# Fitting an antibody to a charged patch of FtsZ

How does an antibody grip a surface where arginines, a lysine and acidic side chains lie beside a small hydrophobic strip? Polar groups that give up water need new partners, and nonpolar ones need a close fit. Our target is a sequence from the cell division protein FtsZ, and our binder is an antibody Fv.

The target: MIAHYGTTPIIRQCIEPGMMALHEGRTYRVSAVIHERKWVYLHTDAEIIRVNDRVIDVLLDGTGQPIQH

The starting design: VH: QVQLLESGGKLVKPGGSLRLSCAASGFTNVMSYDIWIRQAPGKGLEWISYINRSGSSKIYADSLMGRFTISRDNAKNSLYLQMNSLRTEDTAVYYCARATQYDDTIRGVVVRTDHWGQGTLVTVSS VL: DIVMTQSPLSLPVTPGEPASISCRSSQSLLNNDGNNYLEWYLQKPGQSPQLLIYLASYRASGVPDRFSGSGSGTDFTLKISRVEAEDAGVYYCMQTDDLPYTFGGGTKVEIK

Co-folded model of the target and the binder:
């Protein structure tokens, strides 16, 4: 997946499976989101990413909305 | 403009079950999540559950001890709270609420819990 | 869990006078985006809670400018510059930073 249309910050409570997360310079397809207190565990196609950041950058589609799928 | 309306509250005996509904109107395709909050008579507010927009992620207050289940049906613009093994301490007005993220070009991320229902009363009594 | 402590518990106010309500959190609500994840609500008698302030300091749509929120980190204040009769009710703060989300115990504002 390529970030043709930029990114947008999304609060951790709003992240959804099917979104493309940008984390430490790499993009990951989110398959599941598990919340534990303020930690979010993003299950992805590569690994489980653990974040406590308030916002997570996600890739946009050509309409300016977060990719989902 | 999103509007939320709870329904289904009634008198139930301890040990019983009850399903609350929260109907949303004016629903849009924005970044949001939904919560249930309750308020026992004469008491403060207590958050009890969270659900994400897709319904794939759900979180409950420990005080519920696994007795409640949140769900949603996005085709019907509705949230649900299934309440099992009800106890007298579950007596409360139950509210649904929606928090929405907005993108503000000046302020960046803006999030607020700006939609609340009117509440529905659940009474658990012998 | 983040404990939210409000003071005072009860606040009798003469119409036209200012009111100030304090909310303290057991952990900082300031996040890496520069925002404090704290909301203020008014619950008028017989009504559902009404959002007044979000992100500690921004007024919700339709909220009169006599309401203002301030503070950062762990200490937050809601001020009403000139209390009106319609402002009577119970005020709550809520943190939306960490699960479980938690409310302060409430401050009952009474018009004398």
């Amino acid at each position: 997946m390529i970030a043709h249309y930029g990114t947008t910050p999304i609060i951790r409570q709003c992240i959804e499976p099917g979104m493309m997360a940008l984390h430490e310079g790499r993009t990951y397809r989110v398959s599941a989101v598990i919340h534990e207190r303020k930690w979010v565990y993003l299950h992805t196609d590569a690994e489980i990413i653990r974040v406590n950041d308030r916002v997570i950058d996600v890739l946009l589609d050509g309409t300016g909305q977060p990719i989902q799928h | 403009q999103v509007q939320l309306l709870e329904s289904g509250g009634k008198l139930v005996k301890p040990g019983g079950s009850l399903r609350l509904s929260c109907a949303a109107s004016g629903f849009t395709n924005v970044m949001s999540y939904d919560i249930w909050i309750r308020q026992a008579p004469g008491k403060g507010l207590e958050w009890i559950s969270y659900i994400n927009r897709s319904g794939s992620s759900k979180i409950y207050a420990d005080s519920l001890m696994g007795r409640f289940t949140i769900s949603r049906d996005n085709a019907k613009n509705s949230l649900y709270l299934q309440m099992n093994s009800l106890r007298t301490e579950d007596t409360a007005v139950y509210y649904c609420a929606r928090a929405t993220q907005y993108d503000d070009t000046i302020r960046g991320v803006v999030v607020r819990t700006d939609h609340w229902g009117q509440g529905t009363l659940v009474t658990v009594s012998s | 869990d983040i404990v939210m402590t409000q003071s005072p518990l009860s606040l009798p106010v003469t119409p036209g006078e200012p009111a100030s309500i304090s909310c303290r959190s057991s952990q900082s609500l300031l996040n890496n985006d520069g925002n404090n994840y704290l909301e203020w609500y008014l619950q008028k008698p017989g009504q559902s809670p009404q959002l007044l302030i979000y992100l500690a300091s921004y007024r919700a749509s339709g909220v009169p400018d006599r309401f203002s929120g301030s503070g950062s980190g762990t200490d937050f204040t809601l001020k009403i510059s000139r209390v009106e009769a319609e402002d009577a009710g119970v005020y709550y703060c809520m943190q939306t930073d960490d699960l479980p989300y938690t409310f302060g115990g409430g401050t009952k504002v009474e018009i004398k």

Every structure and every effect on binding here is a computed judgment of a modelled interface, not a measurement. Numbering runs sequentially along each chain. Binder residues are marked heavy or light, and unmarked residues belong to the target. Each mutant is compared with the reference, the best design so far.

## The CDR3 loops and their neighbors

What is the binding outcome of heavy R53K with light L99S? A predicted improvement, and both substitutions enter the reference. Heavy 53, in CDR-H2, keeps its backbone hydrogen bond to E16. In CDR-L3, serine retains leucine's backbone bond to R37 and also engages the R37 main chain, using both its hydroxyl and its own backbone. That may explain the gain, though neither substitution is tested alone.

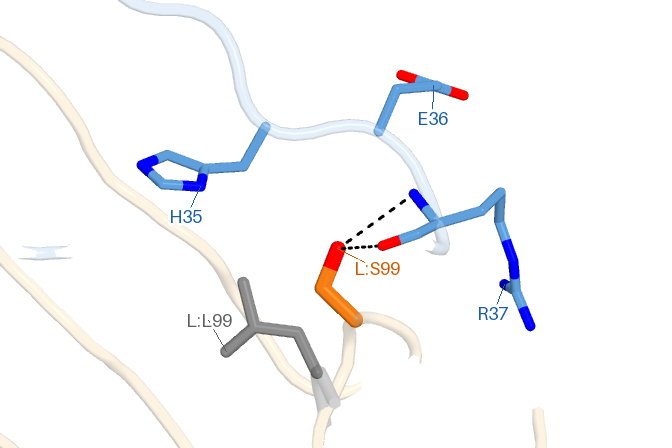
Light L99S near H35, E36 and R37, with the old side chain gray, the new one orange and target residues blue. The close-ups each come from a single predicted structure, whose polar contacts are dashed; the text counts only contacts that most of the models share.

How would heavy T105P change the interaction? It likely wouldn't, by prediction, so the reference stands. Neither threonine nor proline at this CDR-H3 position keeps in contact with the target.

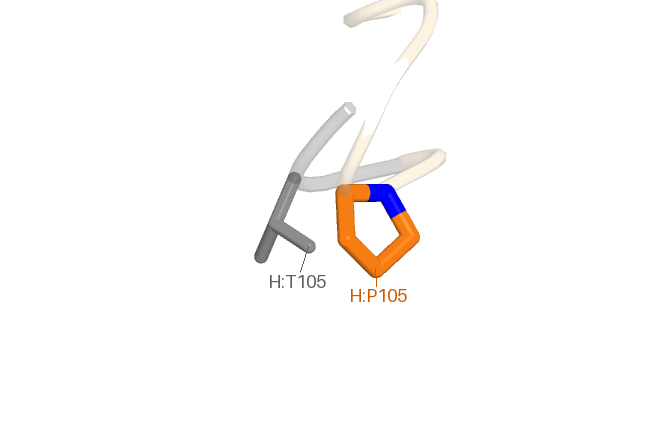
Heavy T105P, with no target residue close enough to draw.

What happens if we go with light T96D and D98N? Predicted binding improves, and we carry both forward. Light 96 trades a backbone bond to R12 for one to R54, and its new carboxylate forms a salt bridge with that arginine. Light 98 gives up a salt bridge to R37 and a bond to the K38 backbone, but rests against both residues. Perhaps the loop's negative charge is better spent facing R54.

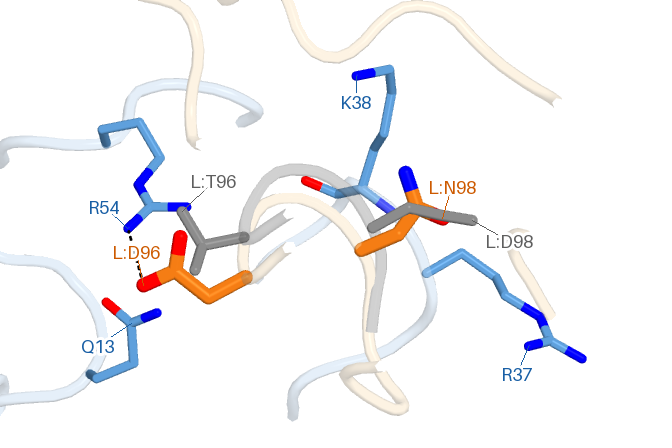
Light T96D and D98N with Q13, R37, K38 and R54.

Do heavy Y50R and light D97Q push affinity up or down? Neither direction, the model suggests, and we keep the reference. In CDR-H2, arginine loses tyrosine's packing but reproduces its hydrogen bonds to H35 and the Q13 backbone. Light 97 still holds R12 through its main chain, which any of several side chains could allow.

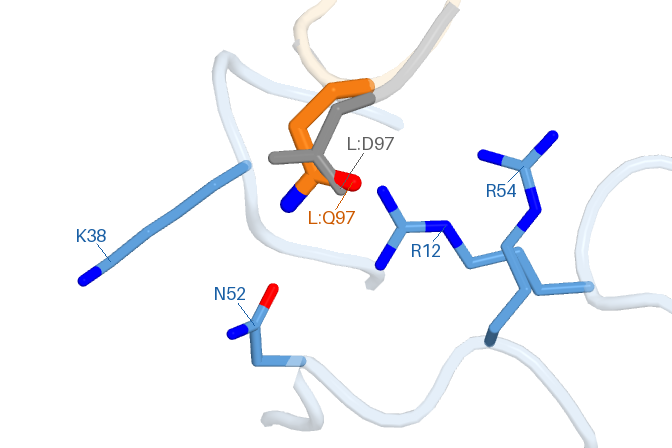
Light D97Q with R12, K38, N52 and R54.

## The heavy chain along Q13, E16 and H35

Suppose the reference acquires heavy Y33F and S56A: which way does binding move? Downward, in the prediction, so both are dropped. Heavy 33, in CDR-H1, still lies against Q13, and heavy 56, in CDR-H2, against P17. Each loses a hydroxyl, but the contacts do not explain the decline.

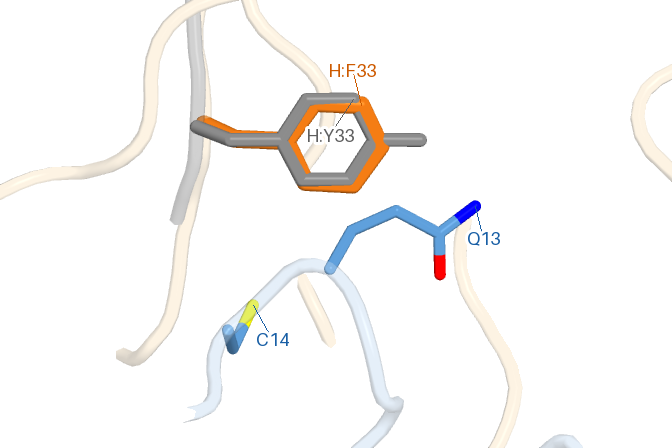
Heavy Y33F with Q13 and C14.

Is heavy I59S worth making? Probably not, since binding is predicted to fall sharply. This CDR-H2 isoleucine leans on the H35 ring, while serine makes no lasting contact. Heavy Y50 also loses its bond to the Q13 backbone. Because this substitution stands alone, we have good grounds to infer that nonpolar bulk matters here, and the isoleucine stays.

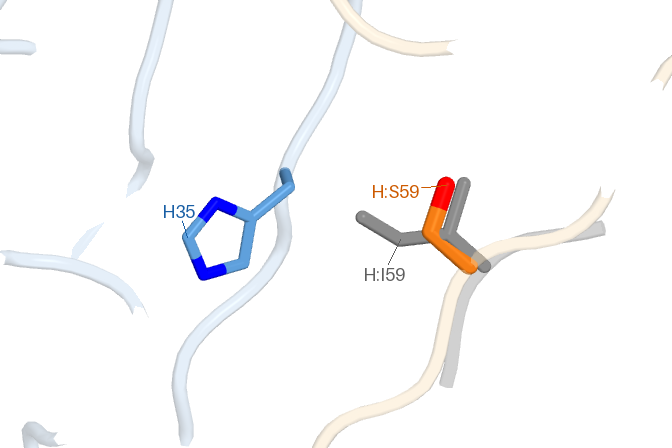
Heavy I59S beside H35.

What comes of heavy Y50F with light Y101K? A predicted reduction, and we discard the pair. Phenylalanine preserves the packing against Q13 and H35 but has no hydroxyl to bond with them. In CDR-L3, lysine loses tyrosine's hydrogen bond to Q13. Recall that arginine at heavy 50 kept the bonds, lost the packing and was tolerated. Hydrogen bonding may therefore matter more there than the ring, although both mutants carry a second change.

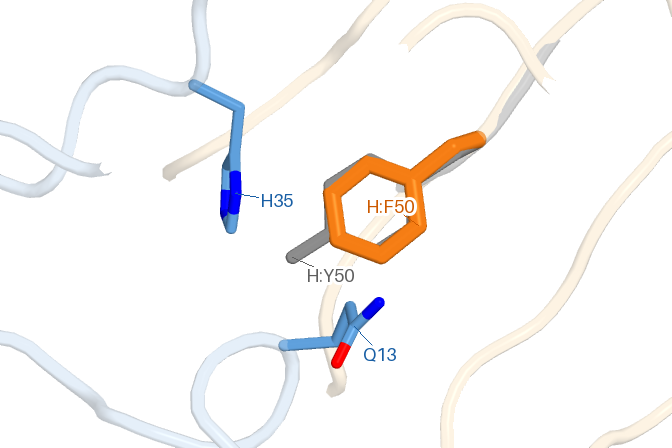
Heavy Y50F with Q13 and H35.

How would heavy S54L and light S28K affect the interaction? They are expected to weaken it, and neither is kept. Light 28, in CDR-L1, stays off the target either way. Heavy S54 bonds to E16 through both backbone and hydroxyl, whereas leucine replaces the hydroxyl's bond with packing. Heavy N52 and K53 lose E16 too, suggesting that extra bulk disturbs the loop around this carboxylate.

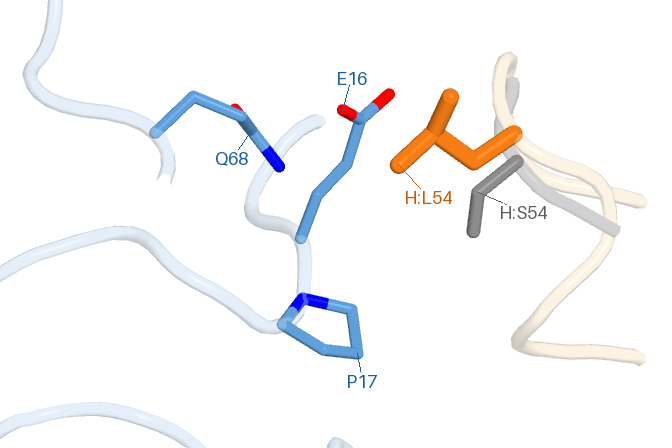
Heavy S54L with E16, P17 and Q68.

## Around R12 and R54

What happens to binding with light Y37L? It improves in the model, and this mutant becomes the reference. Both side chains at this CDR-L1 position lie against R54, but the arginine's other partners change. It leaves light D96, forms a salt bridge with light D33, and gains hydrogen bonds with light N31 and heavy V109. The smaller leucine plausibly lets R54 settle into a better arrangement.

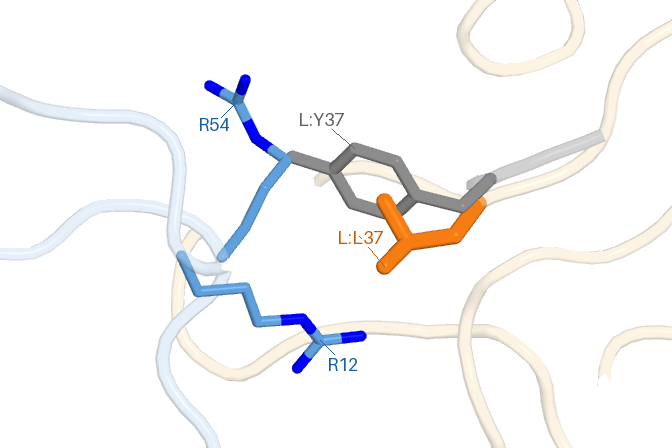
Light Y37L with R12 and R54.

Would you expect light N32S and D97L to raise affinity or lower it? Neither, by prediction, so the reference is unchanged. In CDR-L1, serine takes over asparagine's hydrogen bond to D53. Leucine at light 97 keeps the backbone bond to R12, just as glutamine did.

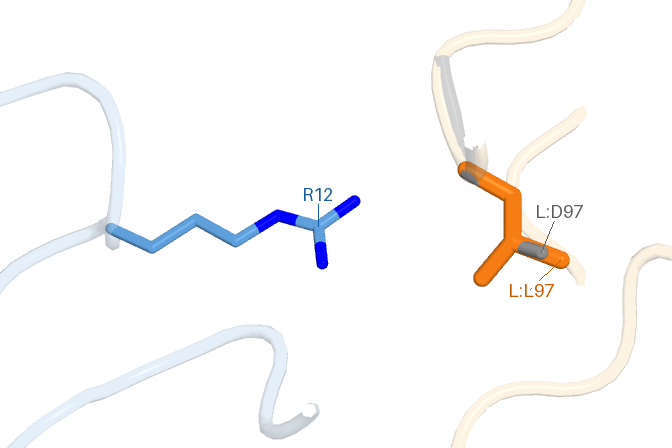
Light D97L beside R12.

If the reference gains heavy V111Y and light L37R, where does binding go? Steeply downward, the model says, and both are left behind. In CDR-H3, tyrosine keeps valine's contact with I11 and reaches C14 as well. Light R37 still lies against the target's R54, but now sets one positive charge beside another. Repulsion is a likely cause, though the bulky tyrosine may contribute.

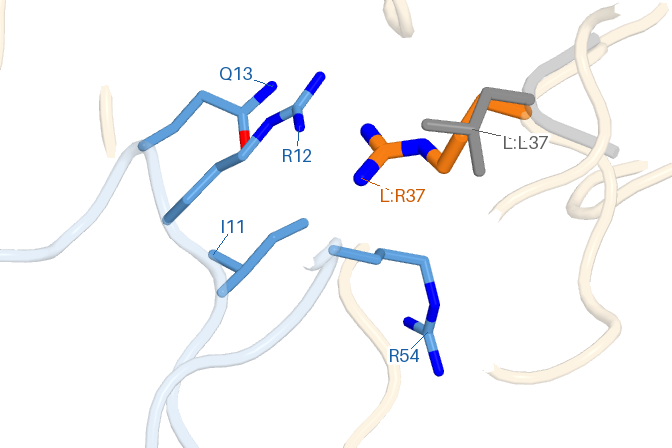
Light L37R with I11, R12, Q13 and R54.

## CDR-H2 and the surrounding rim

Is heavy S57D worthwhile? Probably not, as a loss of binding is predicted, and we retain serine. Its hydroxyl bonds to the V33 backbone. Aspartate merely touches V33 and bonds to H35 instead, while heavy Y50 loses its hold on that histidine. The new bond seems to displace more useful ones.

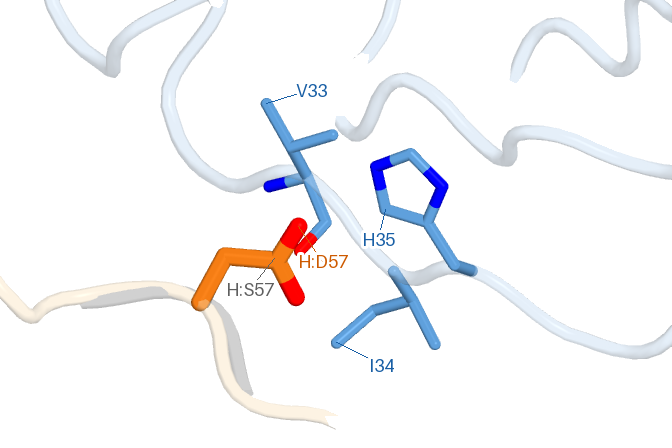
Heavy S57D with V33, I34 and H35.

What is the outcome of heavy N52H with heavy V110L? A large predicted reduction, so neither goes forward. Histidine still touches E16 but exchanges asparagine's hydrogen bond to it for one to the C14 backbone. Heavy K53 and S54 also lose their backbone bonds to E16. In CDR-H3, heavy 110 goes from grazing I11 and R54 to no sustained contact. Disruption around E16 is the more apparent explanation.

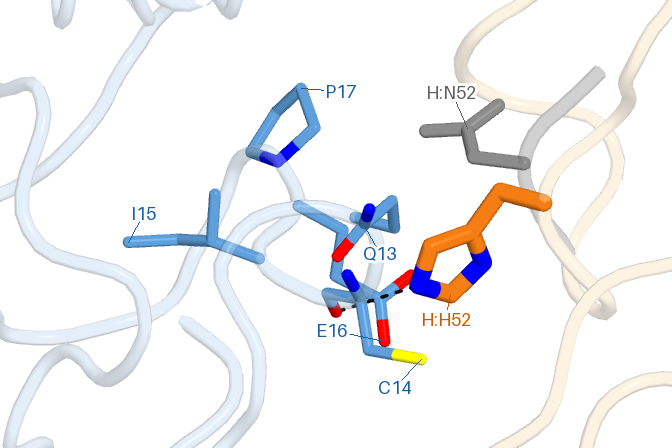
Heavy N52H with Q13, C14, I15, E16 and P17.

How would heavy S54N and light P100E alter the interaction? They would weaken it greatly, by prediction, and we set them aside. Light 100, in CDR-L3, only brushes R37 before and after, although losing proline could loosen the loop. Asparagine at heavy 54 preserves serine's bonds to E16, yet heavy N52 loses that glutamate, as it did with leucine. Even a polar replacement may be too large here.

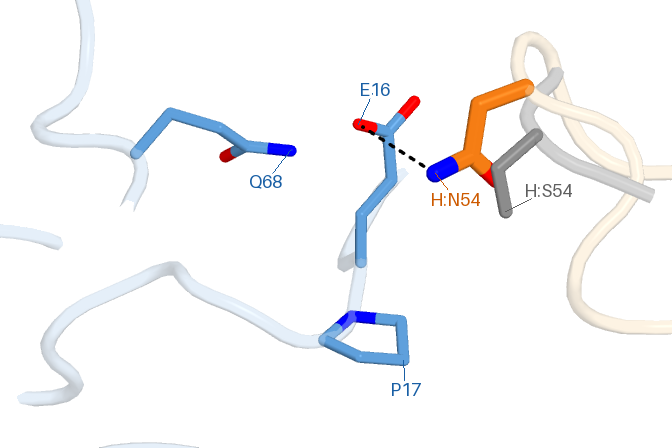
Heavy S54N with E16, P17 and Q68.

What happens with heavy S32D and light D97T? Predicted binding gets much weaker, and the reference stays. Heavy 32, in CDR-H1, skims C14 in both forms, and light 97 keeps its backbone bond to R12. Elsewhere, heavy Y50 no longer rests against H35, and R37 loses a salt bridge with heavy D62 and a bond with light S99. The local contacts do not tell us which substitution is responsible.

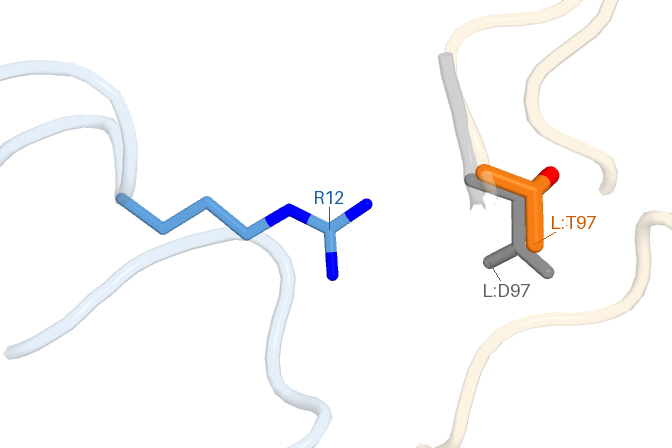
Light D97T beside R12.

## The whole interface

The best design carries heavy R53K and light Y37L, T96D, D98N and L99S. It is predicted to bind far better than the start, with a confidently modelled interface.

Its sequence: VH: QVQLLESGGKLVKPGGSLRLSCAASGFTNVMSYDIWIRQAPGKGLEWISYINKSGSSKIYADSLMGRFTISRDNAKNSLYLQMNSLRTEDTAVYYCARATQYDDTIRGVVVRTDHWGQGTLVTVSS VL: DIVMTQSPLSLPVTPGEPASISCRSSQSLLNNDGNNLLEWYLQKPGQSPQLLIYLASYRASGVPDRFSGSGSGTDFTLKISRVEAEDAGVYYCMQDDNSPYTFGGGTKVEIK

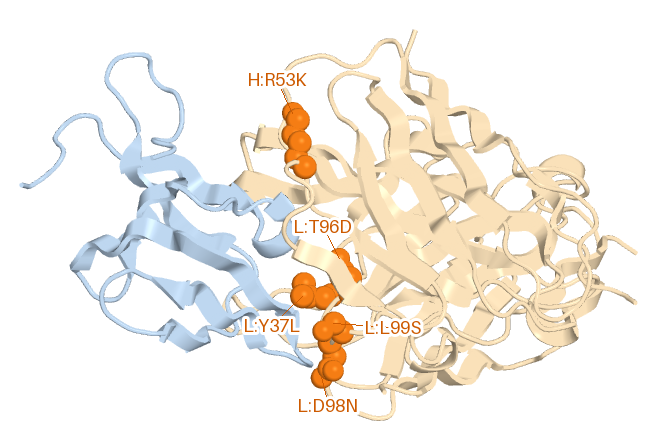
The final complex, with the target pale blue, the binder pale orange and side chains that differ from the start as orange spheres.

So what does this target want? The predictions favor compact polar side chains around E16, namely asparagine at heavy 52 and serine at heavy 54, with serine at heavy 57 for the V33 backbone. Toward Q13 and H35, they favor hydrogen bonding from heavy 50 and nonpolar bulk at heavy 59. Heavy M31, Q101, V109 and V111 cover the hydrophobic strip from P9 to I11, though none is varied alone.

For R54, the model prefers leucine at light 37 with an acidic partner nearby, here light D33. R37 is held by serine at light 99 and by the framework aspartates heavy D62 and light D1. R12 is held through the main chain of light 96 and 97. The predictions argue against positive charge beside R54, larger residues around E16, acid at heavy 57 and a small polar residue at heavy 59.